# Side-chain substitutions in a minibinder against a bacterial oxidoreductase domain

The target was a bacterial NADP-dependent oxidoreductase domain-containing protein: MDERQCPPSLEDSLKRLNTERIDIVYVHDPDVETYGKEQAINEAFPTLIELKEQKVIKAIGCGMNEWQMPLDFIQRFDLDIILLAGRYTLLDHSGLSQFLPECVNRNVKIAVGGPYNSGILARDLSKPVTFDYEPAPDDLVAQARELTKICLEHHVDLKAVALQFVLAHPAIATAIPGAQSIAELEENIKMVQQDIPATLWTSMREAGLIPQNAPTPS

The starting design was a 64-residue minibinder: GDLFVQKLDDGTKILSYVRDDGSVIQFIRDKNGNQKLRRIDPDDGKPKDFDVLIIFSDDDDDLR

Predicted structure:
């Protein structure tokens, strides 16, 4: 017998796992690549579904900055979670009529990023603001000013209203406002905890600033 | 199927799932945190890669 020891093979470096768990796999931005939607439908999601059935992963999702493609995906596949960038906020209710109810019906949860709409709901509107990386349209600035006026009349922070509005929908599992510092994280926690009187939500509906059927905390 | 973890010298972490047909699914996180899902078929020399975000249960416990 040859007394030489072979170098370790790739297989020798592997560690077998008894209880390995990957919590979530998100298909990331399939709308950006030329064939990303078809690749997601024909290859990525079927592969992830098999992995979930084999208990390799616990949950399947996708992340993007629109709700229309995720709606198509949840109608085709049993997905668990959607990372939705900025498409359900005080200023954008476009998903309320179909996408969010479909998520509730299918037990799909949403994590919403950017509930402050690129800062338009969190900053002084006396200065130029942006929306979707463009100068904000005049009508959105006007809507944000009307929201701010009602918040001032009720002695509440617009940031608190923006966060609590998003979190009130049963499809929303969490909102991710972003935090560049511990101070910003602490502020976001305070905004979630702020008392908002029921009359604020009534005023918002009466002004036509939120839909009558939008869930609110009270 | 069997599940294996591998740490490369450059800091890349690979979690491999061997399917019953001999194909391998890999969850790859490189040293910079970039992530992909790779499928390797037994008779195909070209892997197929997909952009993904992977949330591990516990990086320290599950990926030694």
């Amino acid at each position: 017998m040859d007394e030489r020891q072979c170098p370790p093979s790739l297989e020798d470096s592997l560690k077998r796992l008894n209880t390995e768990r990957i919590d979530i796999v998100y298909v990331h931005d399939p709308d950006v690549e030329t064939y990303g939607k078809e690749q997601a439908i024909n290859e990525a999601f079927p592969t992830l579904i098999e992995l979930k059935e084999q208990k390799v992963i616990k949950a399947i999702g996708c992340g993007m900055n629109e709700w229309q493609m995720p709606l198509d995906f949840i109608q085709r596949f049993d997905l668990d979670i959607i990372l939705l960038a900025g498409r359900y906020t005080l200023l954008d209710h476009s998903g309320l009529s179909q996408f969010l109810p479909e998520c509730v019906n299918r037990n799909v949860k949403i994590a919403v990023g950017g509930p402050y709409n690129s800062g338009i709901l969190a900053r002084d509107l006396s200065k130029p603001v942006t929306f979707d990386y463009e100068p904000a349209p005049d009508d959105l600035v006007a809507q944000a000013r009307e929201l701010t006026k009602i918040c001032l009349e009720h002695h509440v922070d617009l940031k608190a209203v923006a966060l609590q509005f998003v979190l009130a929908h049963p499809a929303i599992a969490t909102a991710i406002p972003g935090a560049q510092s511990i101070a910003e994280l602490e502020e976001n926690i305070k905004m979630v905890q702020q008392d908002i009187p029921a009359t604020l939500w009534t005023s918002m509906r009466e002004a036509g600033l939120i839909p009558q059927n939008a869930p609110t905390p009270s | 199927g069997d599940l294996f973890v591998q740490k490369l010298d450059d800091g890349t972490k690979i979690l491999s799932y061997v399917r019953d047909d001999g194909s391998v699914i890999q969850f790859i996180r490189d040293k910079n945190g970039n992530q992909k899902l790779r499928r390797i078929d037994p008779d195909d020399g070209k892997p197929k890669d997909f952009d993904v975000l992977i949330i591990f249960s516990d990086d320290d416990d599950d990926l030694r």

The site combined a target strand, running from Ile22 to His28, with a helical face that included Glu43, Ala44, Thr47 and Leu51. In the starting model, the binder's sixth strand and its flanking loops paired with the target strand through backbone hydrogen bonds, while other binder strands laid side chains against the helical face.

All structures and outcomes here were computed rather than measured, with each effect resting on how a structure prediction model rated the interface. Every variant was compared with the baseline, the best design up to that point. Substitutions always refer to the binder.

## Ser57→Glu

Ser57→Glu was predicted to diminish binding. In the loop after strand 6, serine had hydrogen-bonded to target Asp23 and the backbone of target Arg21. Glutamate kept only the backbone-to-backbone bond with Arg21 and formed a salt bridge with target Lys58, but it also placed a negative charge beside Asp23. That repulsion may have outweighed the new ion pair.

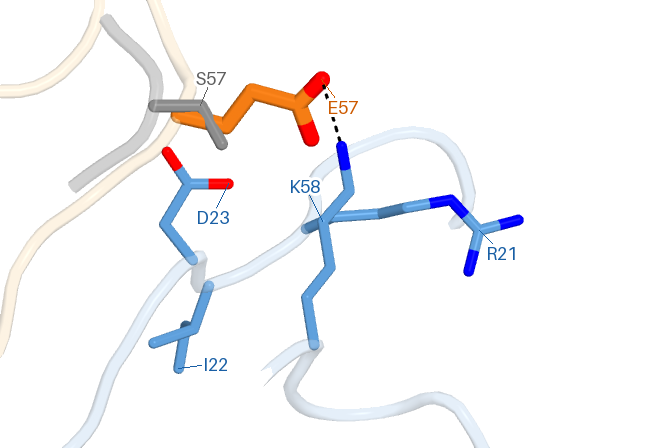
Ser57→Glu near target Arg21, Asp23 and Lys58, with the old side chain in gray, the new one in orange and target residues in blue. Here and below, any dashes link polar atoms that lie close in one sampled model; only those that persist from model to model count as bonds in the text.

## Ser57→Asn

With Ser57→Asn, predicted binding was essentially unchanged. Asparagine preserved the backbone pairing and packing with target Arg21, although serine's additional hydrogen bonds disappeared and binder Ile55 stopped packing against target Asp23. Those bonds therefore seemed dispensable when the replacement was compact and neutral. The baseline kept serine.

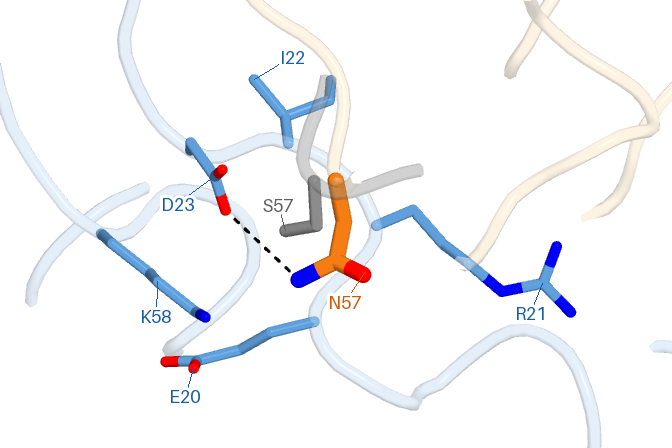
Ser57→Asn beside target Glu20, Arg21, Asp23 and Lys58.

## Phe50→Leu

The Phe50→Leu variant was predicted to bind worse. On strand 5, the phenyl ring had rested against target Gln39, Glu43 and Ala44. The variant could not be placed reliably, so its contacts were unknown, but a broad, flat ring plausibly covered this helical surface better than a smaller, branched side chain.

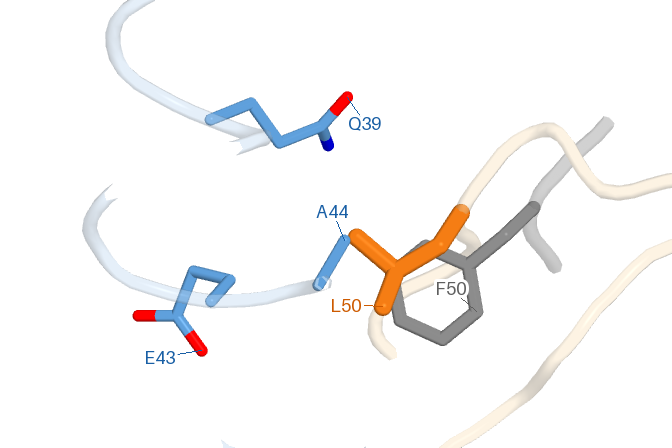
Phe50→Leu with target Gln39, Glu43 and Ala44.

## Arg64→Trp

Arg64→Trp was predicted to be tolerated, with no clear gain. Neither side chain made a lasting contact with the target from the binder's C-terminus. A hydrogen bond appeared elsewhere, between the backbone of binder Asp49 and target Gln39, without a discernible benefit. Arginine stayed.

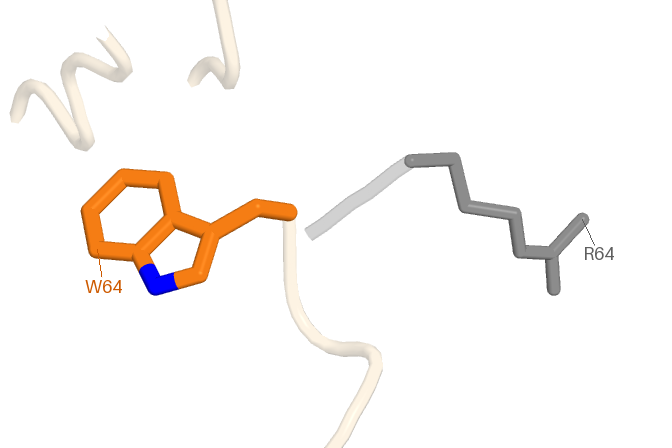
Arg64→Trp, with the old binder superposed on the new pose and no target residue near enough to draw.

## Phe27→Glu

Phe27→Glu was predicted to destabilize the complex severely. From strand 3, phenylalanine had reached a hydrophobic patch formed by target Ile22, Val25, Leu51, Val56 and Ile57. No dependable binding geometry emerged for the variant. Burying a carboxylate strips away its water, and these aliphatic side chains offered no compensating partner, which probably explained the large loss.

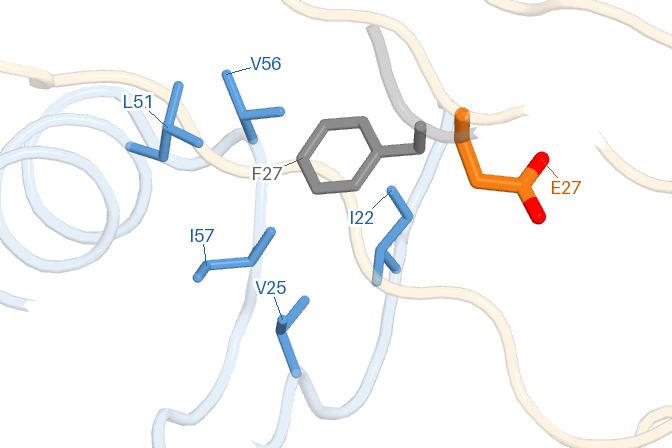
Phe27→Glu, with the variant overlaid on the earlier pose, among target Ile22, Val25, Leu51, Val56 and Ile57.

## Phe4→Trp

Phe4→Trp made no appreciable difference to predicted binding. Phenylalanine on strand 1 had packed against target Leu14, whereas tryptophan only grazed target Arg16 and Leu17. Giving up the original contact at no evident cost suggested a peripheral position. The baseline stood.

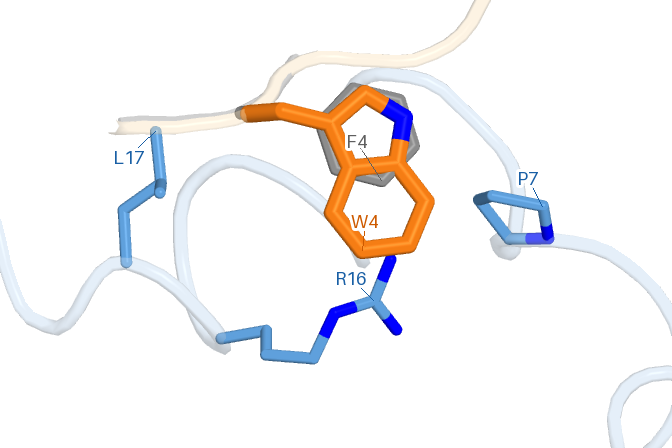
Phe4→Trp near target Pro7, Arg16 and Leu17, with the old binder superposed on the new pose.

## Phe4→Asp, Val52→Thr and Phe56→His

Together, Phe4→Asp, Val52→Thr and Phe56→His were predicted to be damaging. Phe4 had touched target Leu14, while on strand 6 Val52 had met target Val25 and Tyr26, and Phe56 had met target Ile22. The variant's placement was uncertain. All three substitutions added polarity at largely nonpolar contacts, a plausible cause, though their individual effects could not be separated.

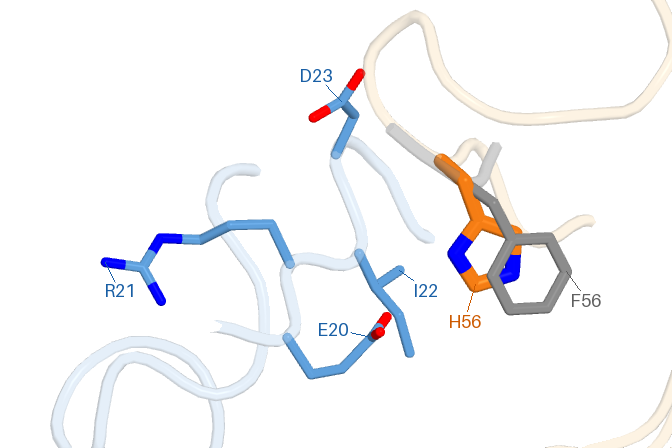
Phe56→His beside target Glu20, Arg21, Ile22 and Asp23, with the variant overlaid on the earlier pose.

## Tyr17→Met, Ser57→Arg and Arg64→Glu

The variant carrying Tyr17→Met, Ser57→Arg and Arg64→Glu was predicted to bind more weakly. Tyr17, on strand 2, had covered target Leu51, Gln54 and Val56, Ser57 had bonded to target Arg21 and Asp23, and Arg64 had lacked a steady partner. The model found no convincing arrangement for the new complex. Losing the tyrosine ring or putting a long cation near Arg21 might have contributed, but neither was tested alone.

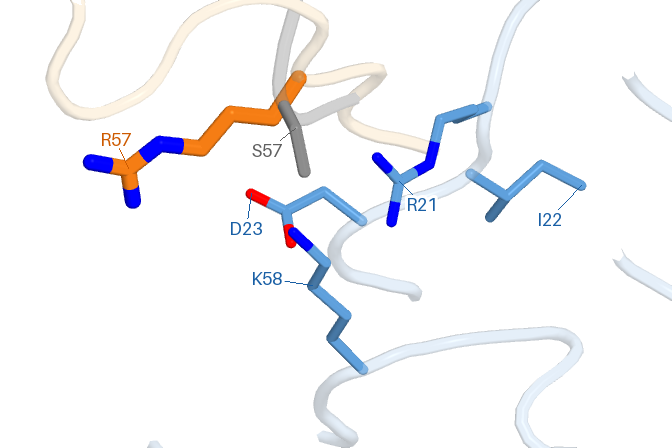
Ser57→Arg with target Arg21, Ile22, Asp23 and Lys58.

## Ser57→Tyr

Ser57→Tyr was predicted to diminish binding. Serine had fitted against target Arg21 and Asp23, but the tyrosine variant gave no trustworthy pose. Since asparagine had been tolerated and glutamate had not, this loop position appeared to prefer small, uncharged side chains.

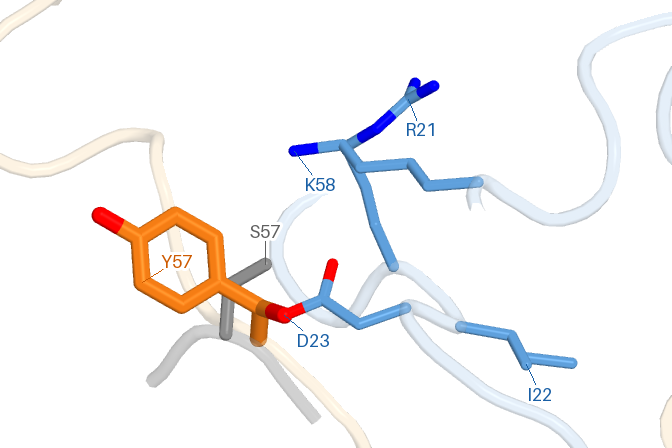
Ser57→Tyr with target Arg21, Ile22, Asp23 and Lys58.

## Asp2→Lys, Leu3→Val and Leu53→His

Combining Asp2→Lys, Leu3→Val and Leu53→His was predicted to destabilize the complex. On strand 1, Asp2 had made no persistent contact and Leu3 had leaned on target Leu17. On strand 6, Leu53 had both paired with the backbone of target Tyr26 and packed against that residue. Weaker nonpolar packing was one possible explanation, but the variant's position was too uncertain to confirm it or single out a substitution.

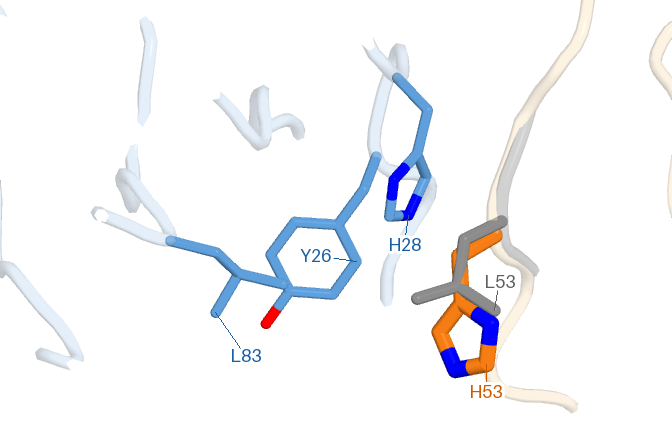
Leu53→His near target Tyr26, His28 and Leu83.

## Phe4→Ile, Ile55→Val and Phe56→Trp

Phe4→Ile, Ile55→Val and Phe56→Trp were jointly predicted to boost binding, and this variant became the baseline. Ile4 only brushed target Leu14. Val55 retained the backbone bonds and packing with target Asp23 and Ile24 but no longer reached Tyr26, and Trp56 took over the contact with target Ile22. Binder Phe27 also exchanged its contact with target Val56 for one with Leu48.

Valine suits a β-strand, and tryptophan offers more surface than phenylalanine, so the set may have seated strand 6 better. The contacts did not clearly explain the gain, however, and no one substitution could be credited.

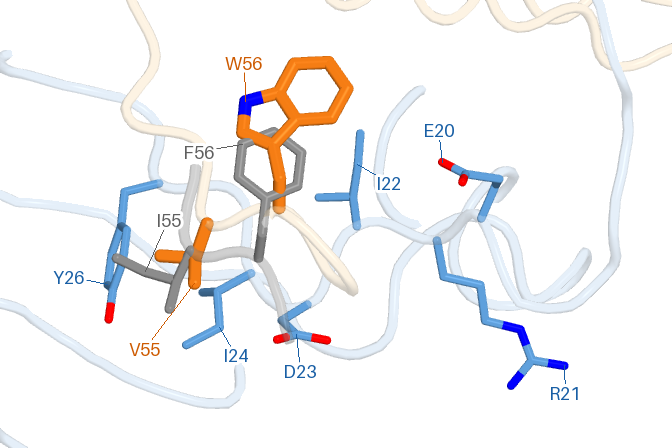
Ile55→Val and Phe56→Trp along target residues Glu20 to Ile24 and Tyr26.

## Phe27→Leu

Phe27→Leu was predicted to be advantageous and was carried forward. Leucine still packed against target Ile22, Val25 and Leu51, while losing Leu48 and Ile57. Elsewhere, binder Leu15 gained target Val56 and binder Leu37 gained target Ala44 and Thr47, although binder Asp51 lost its backbone bond to target His28.

The smaller side chain may have let its neighbors settle closer to the target. Unlike glutamate, leucine also preserved the hydrophobic character of the patch.

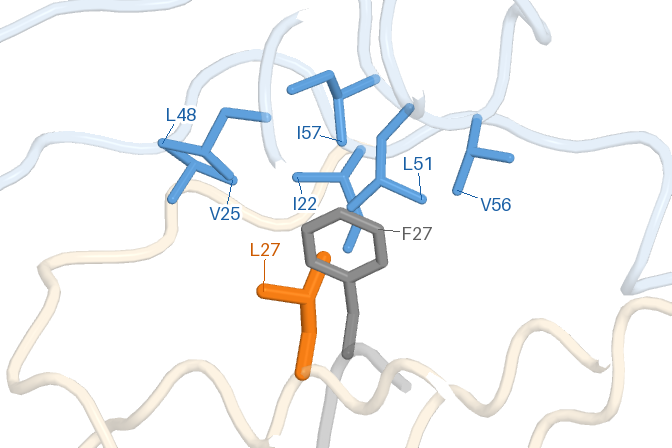
Phe27→Leu among target Ile22, Val25, Leu48, Leu51, Val56 and Ile57.

## Leu37→Met

With Leu37→Met, the design was predicted to bind more tightly, and it replaced the baseline. Methionine on strand 4 touched the same target residues as leucine, namely Ala44, Thr47 and Leu48, but the binder shifted its pose. Binder Asp51 recovered its backbone bond to target His28 and added another hydrogen bond and packing there, while binder Arg39 left target Thr47. The flexible, unbranched methionine perhaps allowed a fit that satisfied both the helical face and the strand pairing.

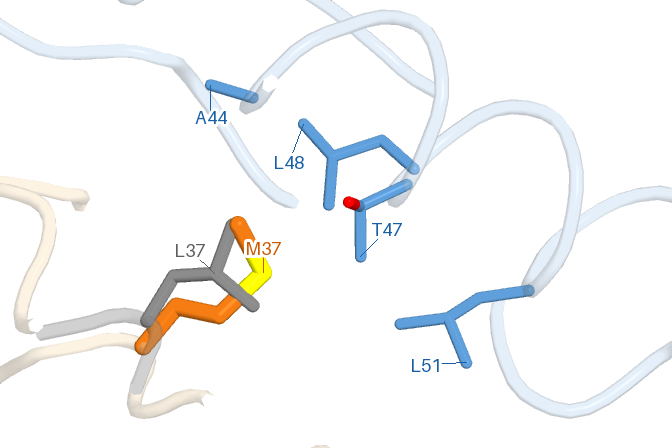
Leu37→Met against target Ala44, Thr47, Leu48 and Leu51.

## Asp51→Asn, Leu53→Gln and Ile54→Val

The combination of Asp51→Asn, Leu53→Gln and Ile54→Val was predicted to bind worse. Asn51, in the loop before strand 6, stayed paired with target His28, though its additional hydrogen bond now went to that residue's backbone. Gln53 still met target Tyr26 and His28, and Val54 still met target Ile22 and Val25. With the partners unchanged, the contacts explained little. The lost charge or the reduced nonpolar surface could have been responsible.

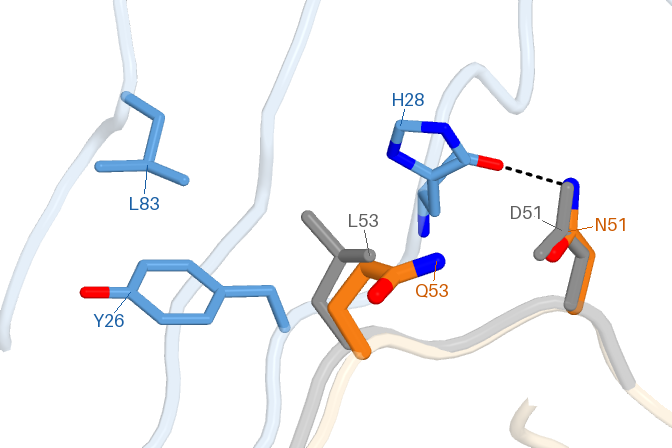
Leu53→Gln and Asp51→Asn with target Tyr26, His28 and Leu83.

## Phe50→Leu, Asp51→Asn and Leu53→Ala

Phe50→Leu, Asp51→Asn and Leu53→Ala were predicted to be damaging as a group. Leu50 kept target Gln39 and Ala44 but lost Glu43. Asn51 lost the hydrogen bonds to target His28 and scarcely reached it, and Ala53 held on to target Tyr26 but not His28. This end of the interface had apparently loosened. Phe50→Leu had been unfavorable alone in an earlier baseline, but its share here was unresolved.

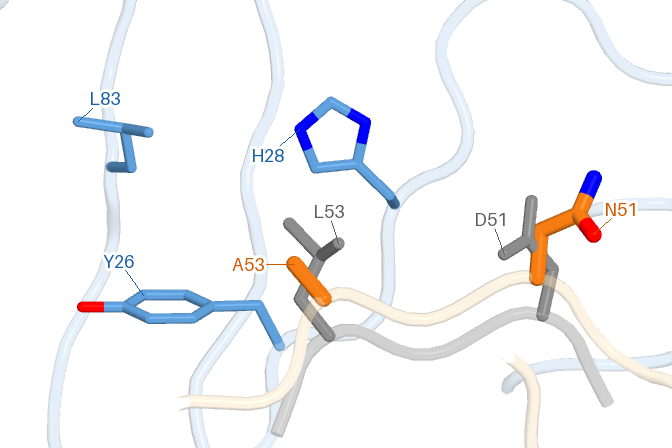
Leu53→Ala and Asp51→Asn with target Tyr26, His28 and Leu83.

## Leu15→Gln

The Leu15→Gln variant was predicted to bind more weakly. Leucine on strand 2 had bridged target Ile22 and Val56, whereas glutamine touched only Ile22. A polar amide was probably a poor match for these two aliphatic residues, so leucine was retained.

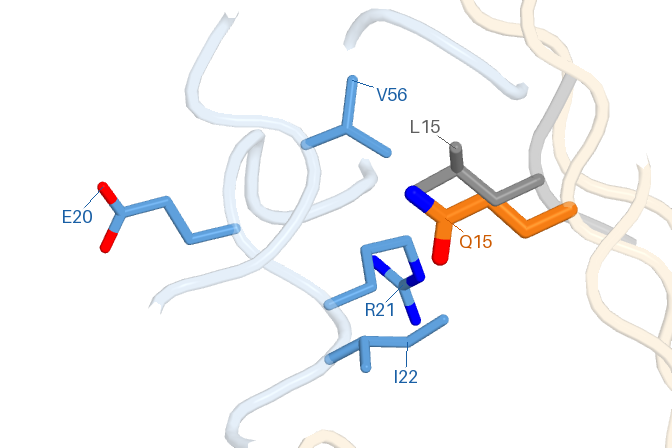
Leu15→Gln near target Glu20, Arg21, Ile22 and Val56.

## The resulting design

The best design overall carried Phe4→Ile, Phe27→Leu, Leu37→Met, Ile55→Val and Phe56→Trp: GDLIVQKLDDGTKILSYVRDDGSVIQLIRDKNGNQKMRRIDPDDGKPKDFDVLIVWSDDDDDLR

It was predicted to bind far better than the starting design, and its interface was modelled with confidence.

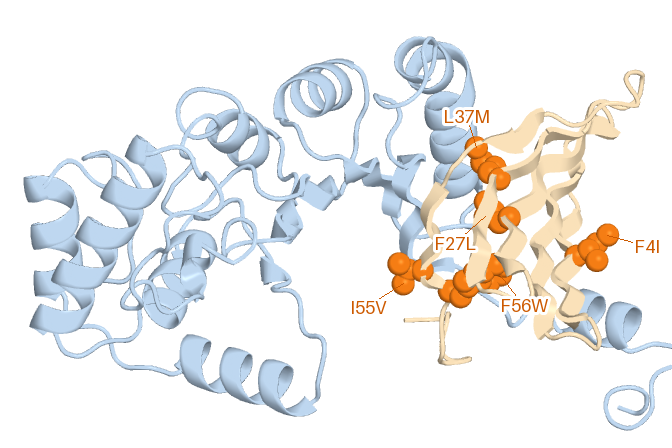
The final complex, with the target in pale blue, the binder in pale orange and side chains that differ from the start as orange spheres.

## What this target wants from a binder

The predictions favored a binder that paired its backbone with the target strand while covering the adjoining hydrophobic surface. Binder residues 51, 53, 55 and 57 supplied the backbone bonds, from target His28 to Arg21. Nonpolar Val52, Leu53, Ile54, Val55 and Trp56 lined this stretch and Asp51 engaged His28, although these positions were varied only in groups.

The clearest preferences were for leucine at binder positions 15 and 27, facing the patch around target Ile22, and for methionine at 37 and phenylalanine at 50, facing the helical surface around target Ala44. Binder Tyr17 and Ile25 covered target Leu51. Salt bridges from binder Arg19 to target Glu50, and from binder Arg39 and Lys48 to target Glu43, completed the model but were never tested directly.

Position 57 favored a small, neutral side chain, while positions 4 and 64 each accepted tryptophan without benefit. The predictions argued against a charge at 27 above all, and also against a polar residue at 15, trading the ring at 50 for leucine, and an acidic or bulky residue at 57.